Q: The target is a stress responsive A/B barrel domain from Eubacteriales: MVRHVIIWDLKEGLTDRESVKAEIKQKLEALAGVVPGLAEIHVYTDLLDSSKGDLMLDSLFESREALAGYQIHPEHLKAAEVVRGAASHRSCADIEI

The starting binder is an antibody Fv: VH: QVQLVQSGAEVKKPGASVKVSCKASGYTITNSIINWVRQAPGQGLEWMGWIFSGNDEKDYAQKVQGRVTMTADTSTSTAYMDLRSLRSDDTAVYYCARLVYYGKSIVIDVWGQGTTVTVSS VL: DIVMTQTPLSLSVTPGQPASISCKSSQSVKNSNGTDLLYWYLQKPGQPPQLLIYEASKRFSGVPDRFSGSGSGTDFTLKISRVEAEDVGIYYCMQLRHLRLTFGQGTKVEIK

This is the structural model for those sequences.
């Protein structure tokens, strides 16, 4: 199985940051049951003050193939558009478990 | 209309390298996984590897592992396959082909025209 | 890797007669959703492969209805109800259950 973790920084000067976080959470978590081989997906928007980042994606895929398919899935591409408009920085860790 | 247009034919000596390009047009290259497939004269289709240009993730066939590098340049919508330490049995037509969603299904629907690579002493 | 085995490797068909090609996989090509990730391609002389059938039985856009695919799991069949001159070429089955793609050996179809 493959765990796919993303941490984003949001752009400075965004209006309504909490609404943007909520939209990103809603769109990404809606991929559950839609994307083949996506076992778990969670977006955390209320990170502790010790965090270096504004939101975190934690997702689990059945295989590297499932993760690759997720990246090109039309519903993921729609969610990725919202993230690209709002995020200034992205860090990613992929691990096989 | 979606097209994959490949670079021209190459003649190489054993031990050389070849870099084949595959330019995507009519769609966003990051919406696809680009596969490379070759076909030796009179033979069947042999998969070489794939690359996702969105995050540079890739996987290679065992037979070419260590000799092949697949890359992509999203600014030019072009994927590349670099095959090193060429041998005579690398003589083939090399195809790029895109893996995309077609509705709710995954398909490989569009292939490049092919690039003939001839390796001879 | 999933081994794909085609039979026969060559067919010589009278125009207007049916043709049938078998493809067997060494393991199931069915994904966790129950979808058979099995594909049929035609490679006409001097051309790249073109998609005919996806997901075992679905005709791709522009493919004539004389082409039909069937089967499930490990055993698949492509049928051409009435072979025409434009159907000449080499037919390949392919699996996408694993992104490490594998193809059958090919079946050459000729008009006699």
């Amino acid at each position: 199985m493959v765990r796919h973790v993303i941490i984003w920084d949001l752009k400075e000067g965004l209006t309504d940051r909490e609404s943007v976080k909520a939209e990103i959470k809603q769109k990404l978590e809606a991929l559950a049951g839609v994307v083949p081989g996506l076992a778990e997906i969670h977006v955390y928007t209320d990170l502790l003050d010790s965090s270096k980042g504004d939101l975190m994606l934690d997702s689990l895929f059945e295989s590297r193939e499932a993760l690759a398919g997720y990246q090109i899935h039309p519903e993921h591409l729609k969610a990725a558009e919202v993230v690209r408009g709002a995020a200034s920085h992205r860090s990613c860790a992929d691990i096989e478990i | 209309q979606v097209q994959l247009v490949q670079s021209g034919a190459e003649v190489k000596k054993p031990g050389a390298s070849v870099k084949v390009s595959c330019k995507a047009s009519g769609y966003t290259i990051t919406n696809s996984i680009i596969n490379w497939v070759r076909q030796a004269p009179g033979q069947g289709l042999e998969w070489m590897g794939w690359i996702f240009s969105g995050n540079d993730e890739k996987d290679y066939a065992q037979k070419v592992q260590g000799r092949v590098t697949m890359t992509a340049d999203t600014s030019t919508s072009t994927a590349y396959m670099d095959l090193r330490s060429l041998r005579s049995d690398d003589t083939a037509v090399y195809y790029c082909a895109r893996l995309v969603y077609y509705g709710k299904s995954i398909v490989i629907d569009v292939w490049g025209q092919g690039t003939t690579v001839t390796v001879s002493s | 890797d999933i081994v794909m085995t085609q039979t026969p490797l060559s067919l010589s068909v009278t125009p207007g007669q049916p043709a049938s090609i078998s493809c067997k996989s060494s393991q199931s090509v069915k994904n966790s959703n129950g979808t058979d990730l099995l594909y049929w391609y035609l490679q006409k002389p001097g051309q790249p492969p073109q998609l005919l059938i996806y997901e075992a039985s679905k005709r791709f856009s522009g493919v004539p209805d004389r082409f039909s695919g069937s089967g499930s799991g490990t055993d698949f069949t492509l049928k051409i109800s009435r072979v025409e001159a434009e159907d000449v070429g080499i037919y390949y089955c392919m699996q996408l259950r694993h992104l490490r793609l594998t193809f059958g050996q090919g079946t050459k179809v000729e008009i006699k």

Where do they meet?

A: At a mostly helical patch. Heavy Ile33, Phe52 and Tyr101 surround target Ile72, heavy Asn31 rests on target Leu77, and light Leu99 meets target Glu65. Numbering is sequential along each chain, and residues not marked heavy or light are the target's. Every structure and binding outcome here is computed, not measured.

Q: Should I expect asparagine in place of heavy Leu99, with phenylalanine in place of heavy Tyr101, to leave binding intact or change it?

A: Change it, much for the worse, in the prediction. In CDR-H3, the tyrosine lies against Ile72, His73 and Pro74, and the leucine grazes Ile72. The new design cannot be placed reliably, and either mutation could be responsible.

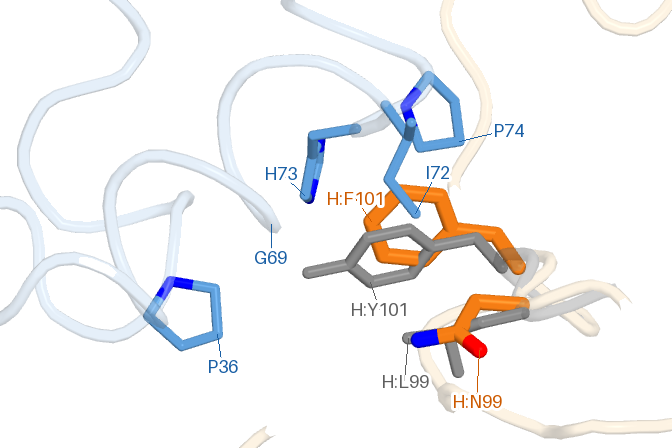
Phenylalanine in place of heavy Tyr101 and asparagine in place of heavy Leu99, overlaid on the earlier pose near Ile72, His73 and Pro74, with old side chains gray, new ones orange and target residues blue. Each close-up shows one of several predicted models, with close polar atoms joined by dashes; the text counts only contacts that most of the models share.

Q: Does leucine in place of heavy Ser32, with glutamine in place of heavy Leu99, help or hurt?

A: It hurts predicted binding. Both positions still skim Ile72, and heavy Asn55 and Glu57 even gain hydrogen bonds to Gln71, so the contacts don't explain it. Perhaps a polar side chain at heavy 99 suits the nonpolar Ile72 poorly.

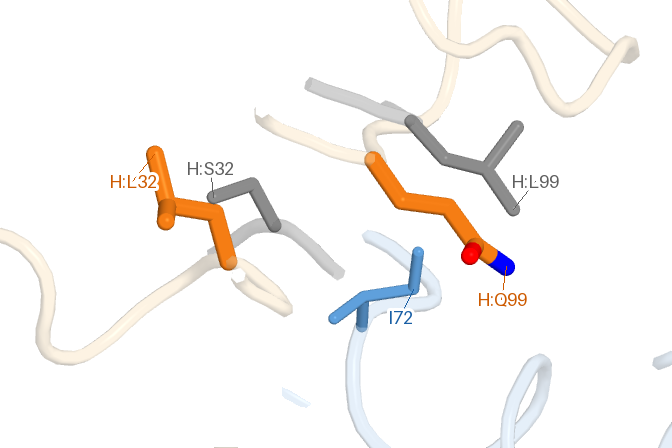
Leucine in place of heavy Ser32 and glutamine in place of heavy Leu99, beside Ile72.

Q: What's the effect of methionine in place of heavy Asn31 and tyrosine in place of heavy Glu57?

A: Neutral, as modelled. Methionine rests on Leu77 as asparagine does. Tyrosine keeps glutamate's faint contact with Arg64 and adds only a brush with Leu67.

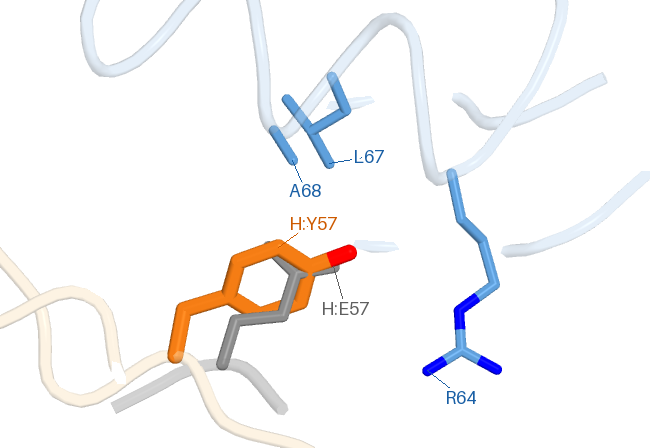
Tyrosine in place of heavy Glu57, near Arg64, Leu67 and Ala68.

Q: Is complex formation favoured or disfavoured by serine in place of heavy Asp59 and aspartate in place of light Ser32?

A: Strongly disfavoured, the prediction says, and no dependable arrangement emerges. Originally heavy Asp59 only just reaches Arg64, and light Ser32 skims Gly37 and Glu62. Such slight contacts leave so large a drop unexplained.

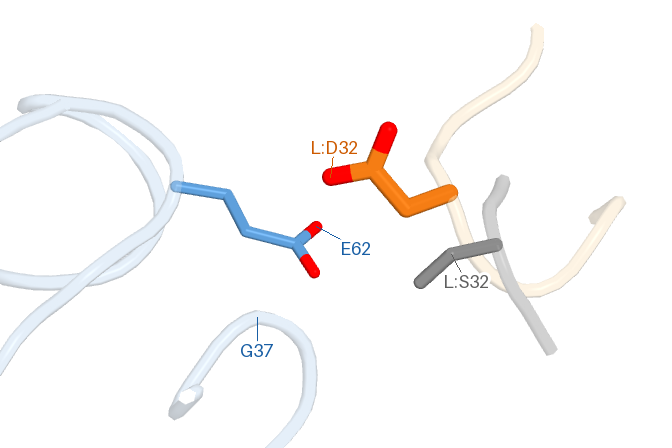
Aspartate in place of light Ser32, near Gly37 and Glu62.

Q: If we introduce glutamine in place of heavy Tyr101 and leucine in place of light Ser32, should the binder improve?

A: No, expect a steep decline, with no trustworthy placement. Glutamine has no ring to lay across Ile72, His73 and Pro74, and leucine adds bulk near Gly37 and Glu62. Either may matter.

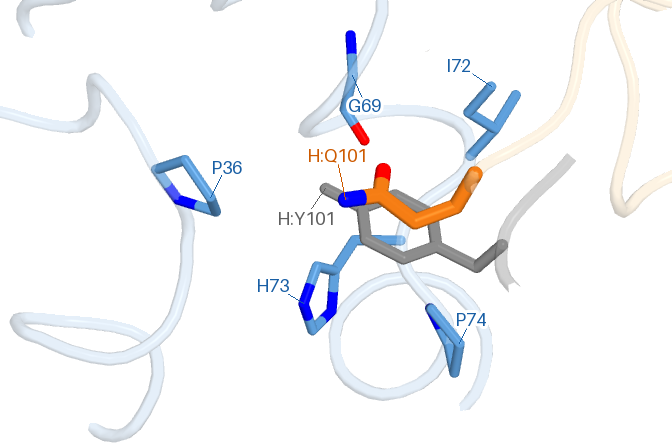
Glutamine in place of heavy Tyr101, near Ile72, His73 and Pro74.

Q: Could aspartate in place of heavy Asn55 and threonine in place of heavy Lys58 cost the binder some grip?

A: No, the predicted grip stays about as before. In CDR-H2, aspartate turns a glancing contact with Gln71 into a hydrogen bond, and threonine grazes Arg64 where lysine has no lasting contact. Neither brings an evident gain.

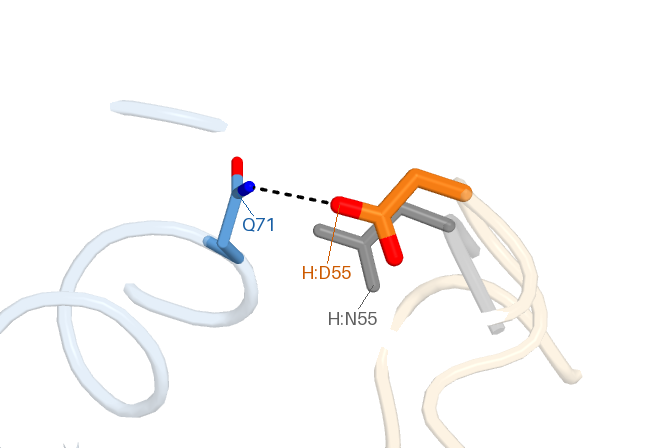
Aspartate in place of heavy Asn55, beside Gln71.

Q: Should alanine in place of heavy Ser32 and leucine in place of heavy Phe52 leave binding intact or change it?

A: Leave it intact, as computed. Alanine skims Ile72 as serine does. Leucine keeps the ring's packing against Gln71 but not Ile72, while heavy Asn55 gains a hydrogen bond to Gln71. A smaller hydrophobic side chain seems tolerable here.

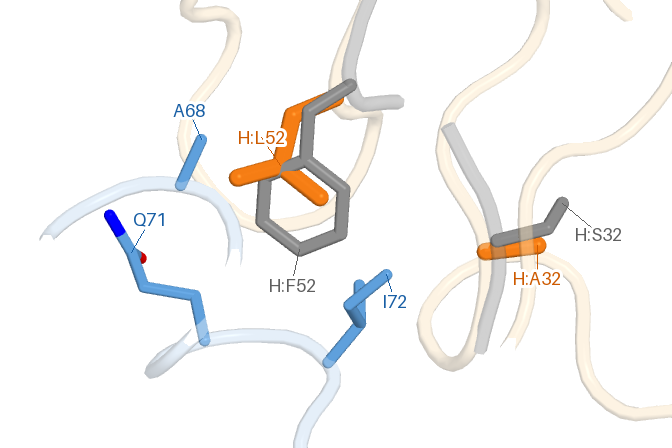
Leucine in place of heavy Phe52 and alanine in place of heavy Ser32, near Ala68, Gln71 and Ile72.

Q: Does aspartate in place of both heavy Glu57 and heavy Tyr101 help or hurt?

A: It hurts badly in the prediction, leaving the docking uncertain. The glutamate hardly reaches Arg64, so the likelier cause is trading the ring on Ile72 and Pro74 for a small charged group. The starting design remains the running best.

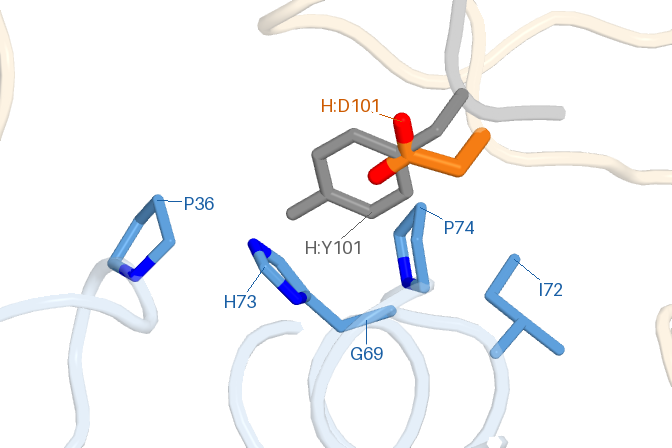
Aspartate in place of heavy Tyr101, near Ile72, His73 and Pro74.

Q: What's the effect of tryptophan in place of heavy Asn55 and arginine in place of light Asn33?

A: Positive, as predicted, and both enter the running best. The asparagines merely brush Gln71 and Pro36, respectively. Tryptophan hydrogen-bonds to Gln71 and leans on Arg90. Arginine, in CDR-L1, lies along Pro36, Gly37 and Glu62 and forms salt bridges with Glu62 and Glu65, its positive charge matching that acidic pair. Light Asn31 also gains a hydrogen bond to Glu65, and light Leu37 packs there.

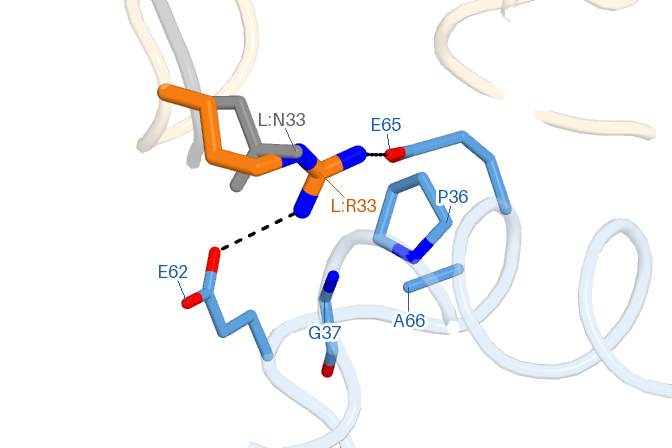
Arginine in place of light Asn33, near Pro36, Gly37, Glu62 and Glu65.

Q: Is complex formation favoured or disfavoured by glutamine in place of heavy Phe52 and asparagine in place of light Arg33?

A: Disfavoured, as modelled. Glutamine still lies against Gln71 and Ile72, but asparagine only grazes Pro36. Both salt bridges go, as do the contacts of light Asn31 and Leu37 with Glu65. That suggests the arginine matters, without isolating it.

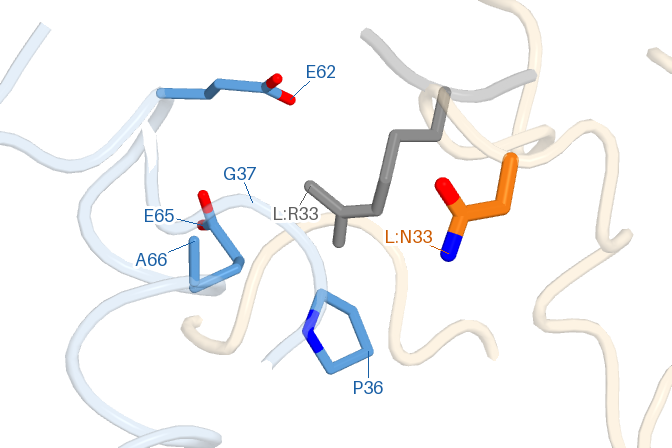
Asparagine in place of light Arg33, near Pro36, Glu62 and Glu65.

Q: With arginine in place of heavy Phe52 and leucine in place of light Asn31, should we expect improvement?

A: No, expect a large decline and no reliable bound structure. Arginine brings charge where a ring covers Gln71 and Ile72, and leucine's side chain cannot hydrogen-bond to Glu65. Both are plausible costs.

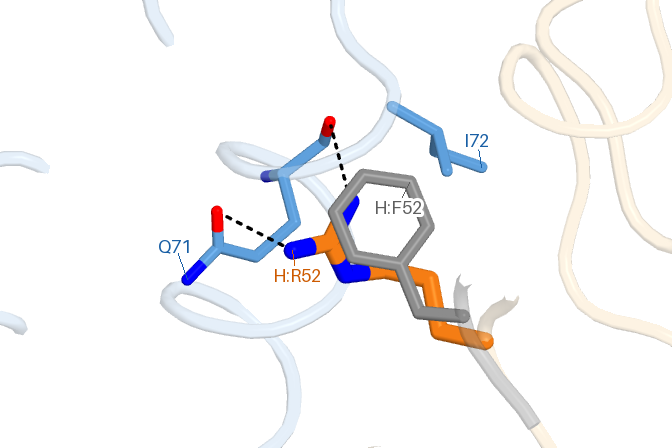
Arginine in place of heavy Phe52, near Gln71 and Ile72.

Q: Could tryptophan in place of heavy Thr30 and tyrosine in place of light Leu37 cost some grip?

A: Yes, the predicted grip loosens. Threonine brushes Leu77, and tryptophan adds only faint contacts with Glu81 and Arg84. Tyrosine loses leucine's packing against Glu65, and light Asn31 and Arg33 lose their bonds to it, so the larger ring may disturb that cluster.

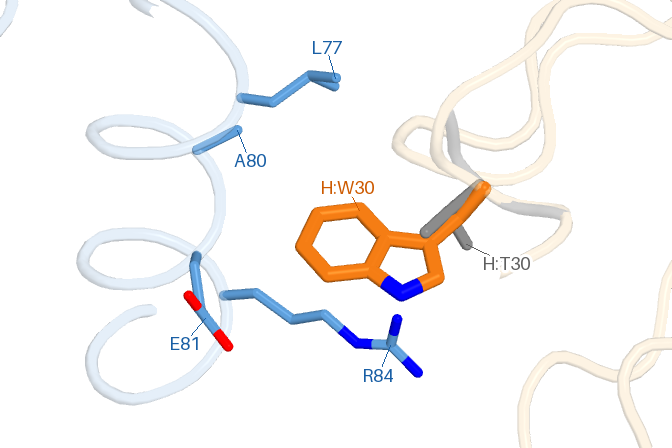
Tryptophan in place of heavy Thr30, near Leu77, Glu81 and Arg84.

Q: Should phenylalanine in place of heavy Ile33 and asparagine in place of light Asp36 leave binding intact or change it?

A: Change it for the better, by prediction, and both join the running best. Where isoleucine meets just Ile72, the broader ring in CDR-H1 spans Ala68, Gln71 and Ile72. Heavy Trp55 also gains Arg84. Light 36 has no stable target contact either way, making the ring the likelier contributor.

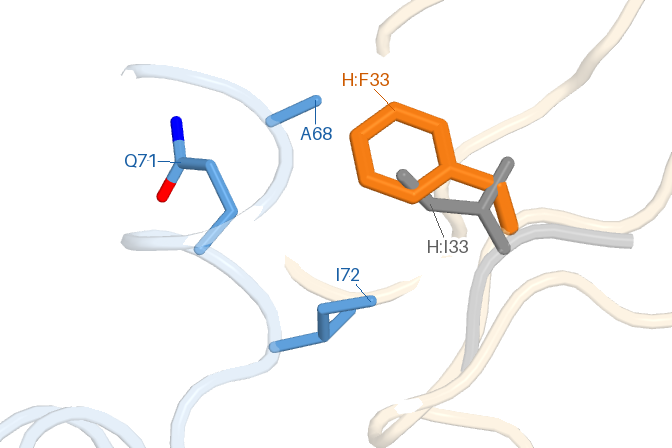
Phenylalanine in place of heavy Ile33, near Ala68, Gln71 and Ile72.

Q: Does glutamate in place of heavy Gly103, with proline in place of light Arg100, help or hurt?

A: It helps greatly in the prediction, and both are carried forward. Neither position holds the target before or after, so the effect seems indirect, perhaps through the shapes of CDR-H3 and CDR-L3. Heavy Trp50 now settles against Arg64 and Ala68, and heavy Glu57 hydrogen-bonds to Gln71. Meanwhile light Arg97 and Leu99 release Glu65, and heavy Tyr101 leaves Gly69.

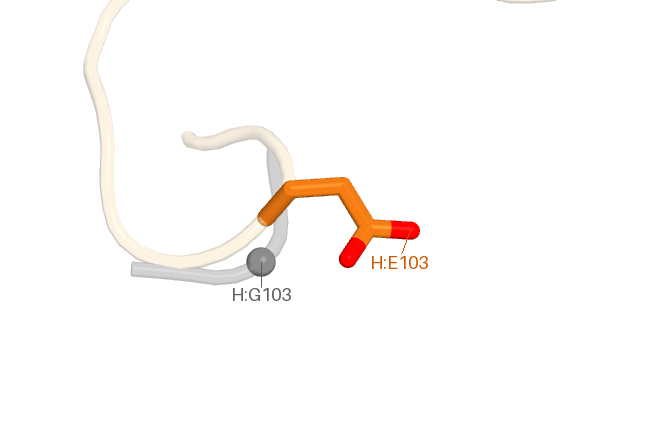
Glutamate in place of heavy Gly103, with no target residue close enough to draw.

Q: What's the effect of histidine in place of heavy Phe33 and glutamine in place of heavy Trp50?

A: Negative, as computed. Histidine still packs against Ala68 and Ile72, and hydrogen-bonds to Gln71 and the Ala68 backbone. But glutamine only skims Arg64, giving up tryptophan's packing, and heavy Trp55 loses Val83 and Arg84. New polar bonds apparently don't repay the lost aromatic contact.

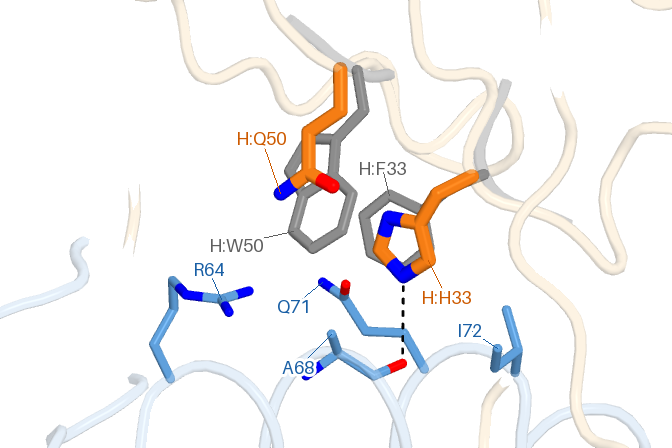
Histidine in place of heavy Phe33 and glutamine in place of heavy Trp50, near Arg64, Ala68, Gln71 and Ile72.

Q: Is complex formation favoured or disfavoured by isoleucine in place of heavy Ser32 and threonine in place of heavy Phe52?

A: Heavily disfavoured, as predicted. Isoleucine grazes Ile72 just as serine does, while threonine loses the ring's hold on Gln71 and Ile72, probably because it is too short.

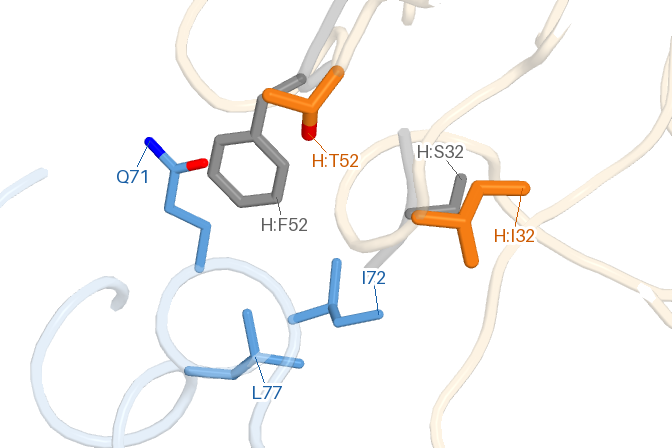
Threonine in place of heavy Phe52 and isoleucine in place of heavy Ser32, near Gln71, Ile72 and Leu77.

Q: Which design is best overall?

A: The one with heavy Phe33, Trp55 and Glu103 and light Arg33, Asn36 and Pro100, predicted to bind far better than the start, with a confidently modelled interface: VH: QVQLVQSGAEVKKPGASVKVSCKASGYTITNSFINWVRQAPGQGLEWMGWIFSGWDEKDYAQKVQGRVTMTADTSTSTAYMDLRSLRSDDTAVYYCARLVYYEKSIVIDVWGQGTTVTVSS VL: DIVMTQTPLSLSVTPGQPASISCKSSQSVKNSRGTNLLYWYLQKPGQPPQLLIYEASKRFSGVPDRFSGSGSGTDFTLKISRVEAEDVGIYYCMQLRHLPLTFGQGTKVEIK

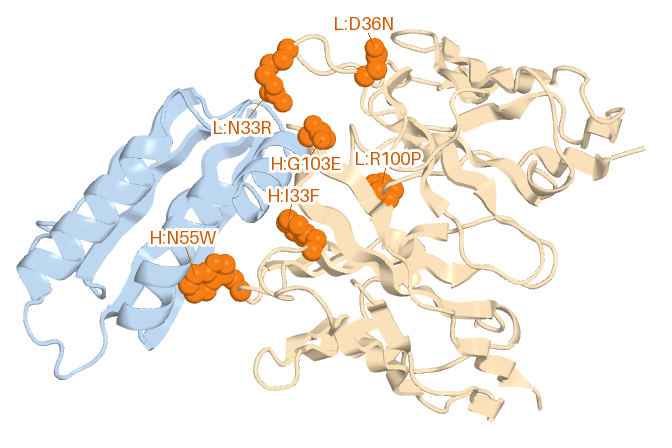
The whole final complex, target pale blue and binder pale orange, with side chains that differ from the start as orange spheres.

Q: What does this target want from a binder?

A: The predictions favour a hydrophobic, largely aromatic cover over Ala68, Gln71, Ile72 and Pro74: phenylalanine at heavy 33, phenylalanine or leucine at heavy 52, and tyrosine at heavy 101. Tryptophans flank it, heavy 50 against Arg64 and Ala68, and heavy 55 against Val83, Arg84 and Arg90.

Around that, they favour complementary charges. Light Arg33 pairs with Glu62 and Glu65, supported by hydrogen bonds from light Asn31 and Ser32 and packing from light Leu37. Heavy Glu57 pairs with Arg90, and heavy Asp59 with Arg64. Outside direct contact, heavy Glu103 and light Pro100 are favoured together.

They disfavour designs that replace heavy Tyr101 or light Ser32, put polar side chains at heavy 50, 52 or 99, or disturb the light chain around Glu65. Since the mutations come in pairs, each single-position preference remains an inference.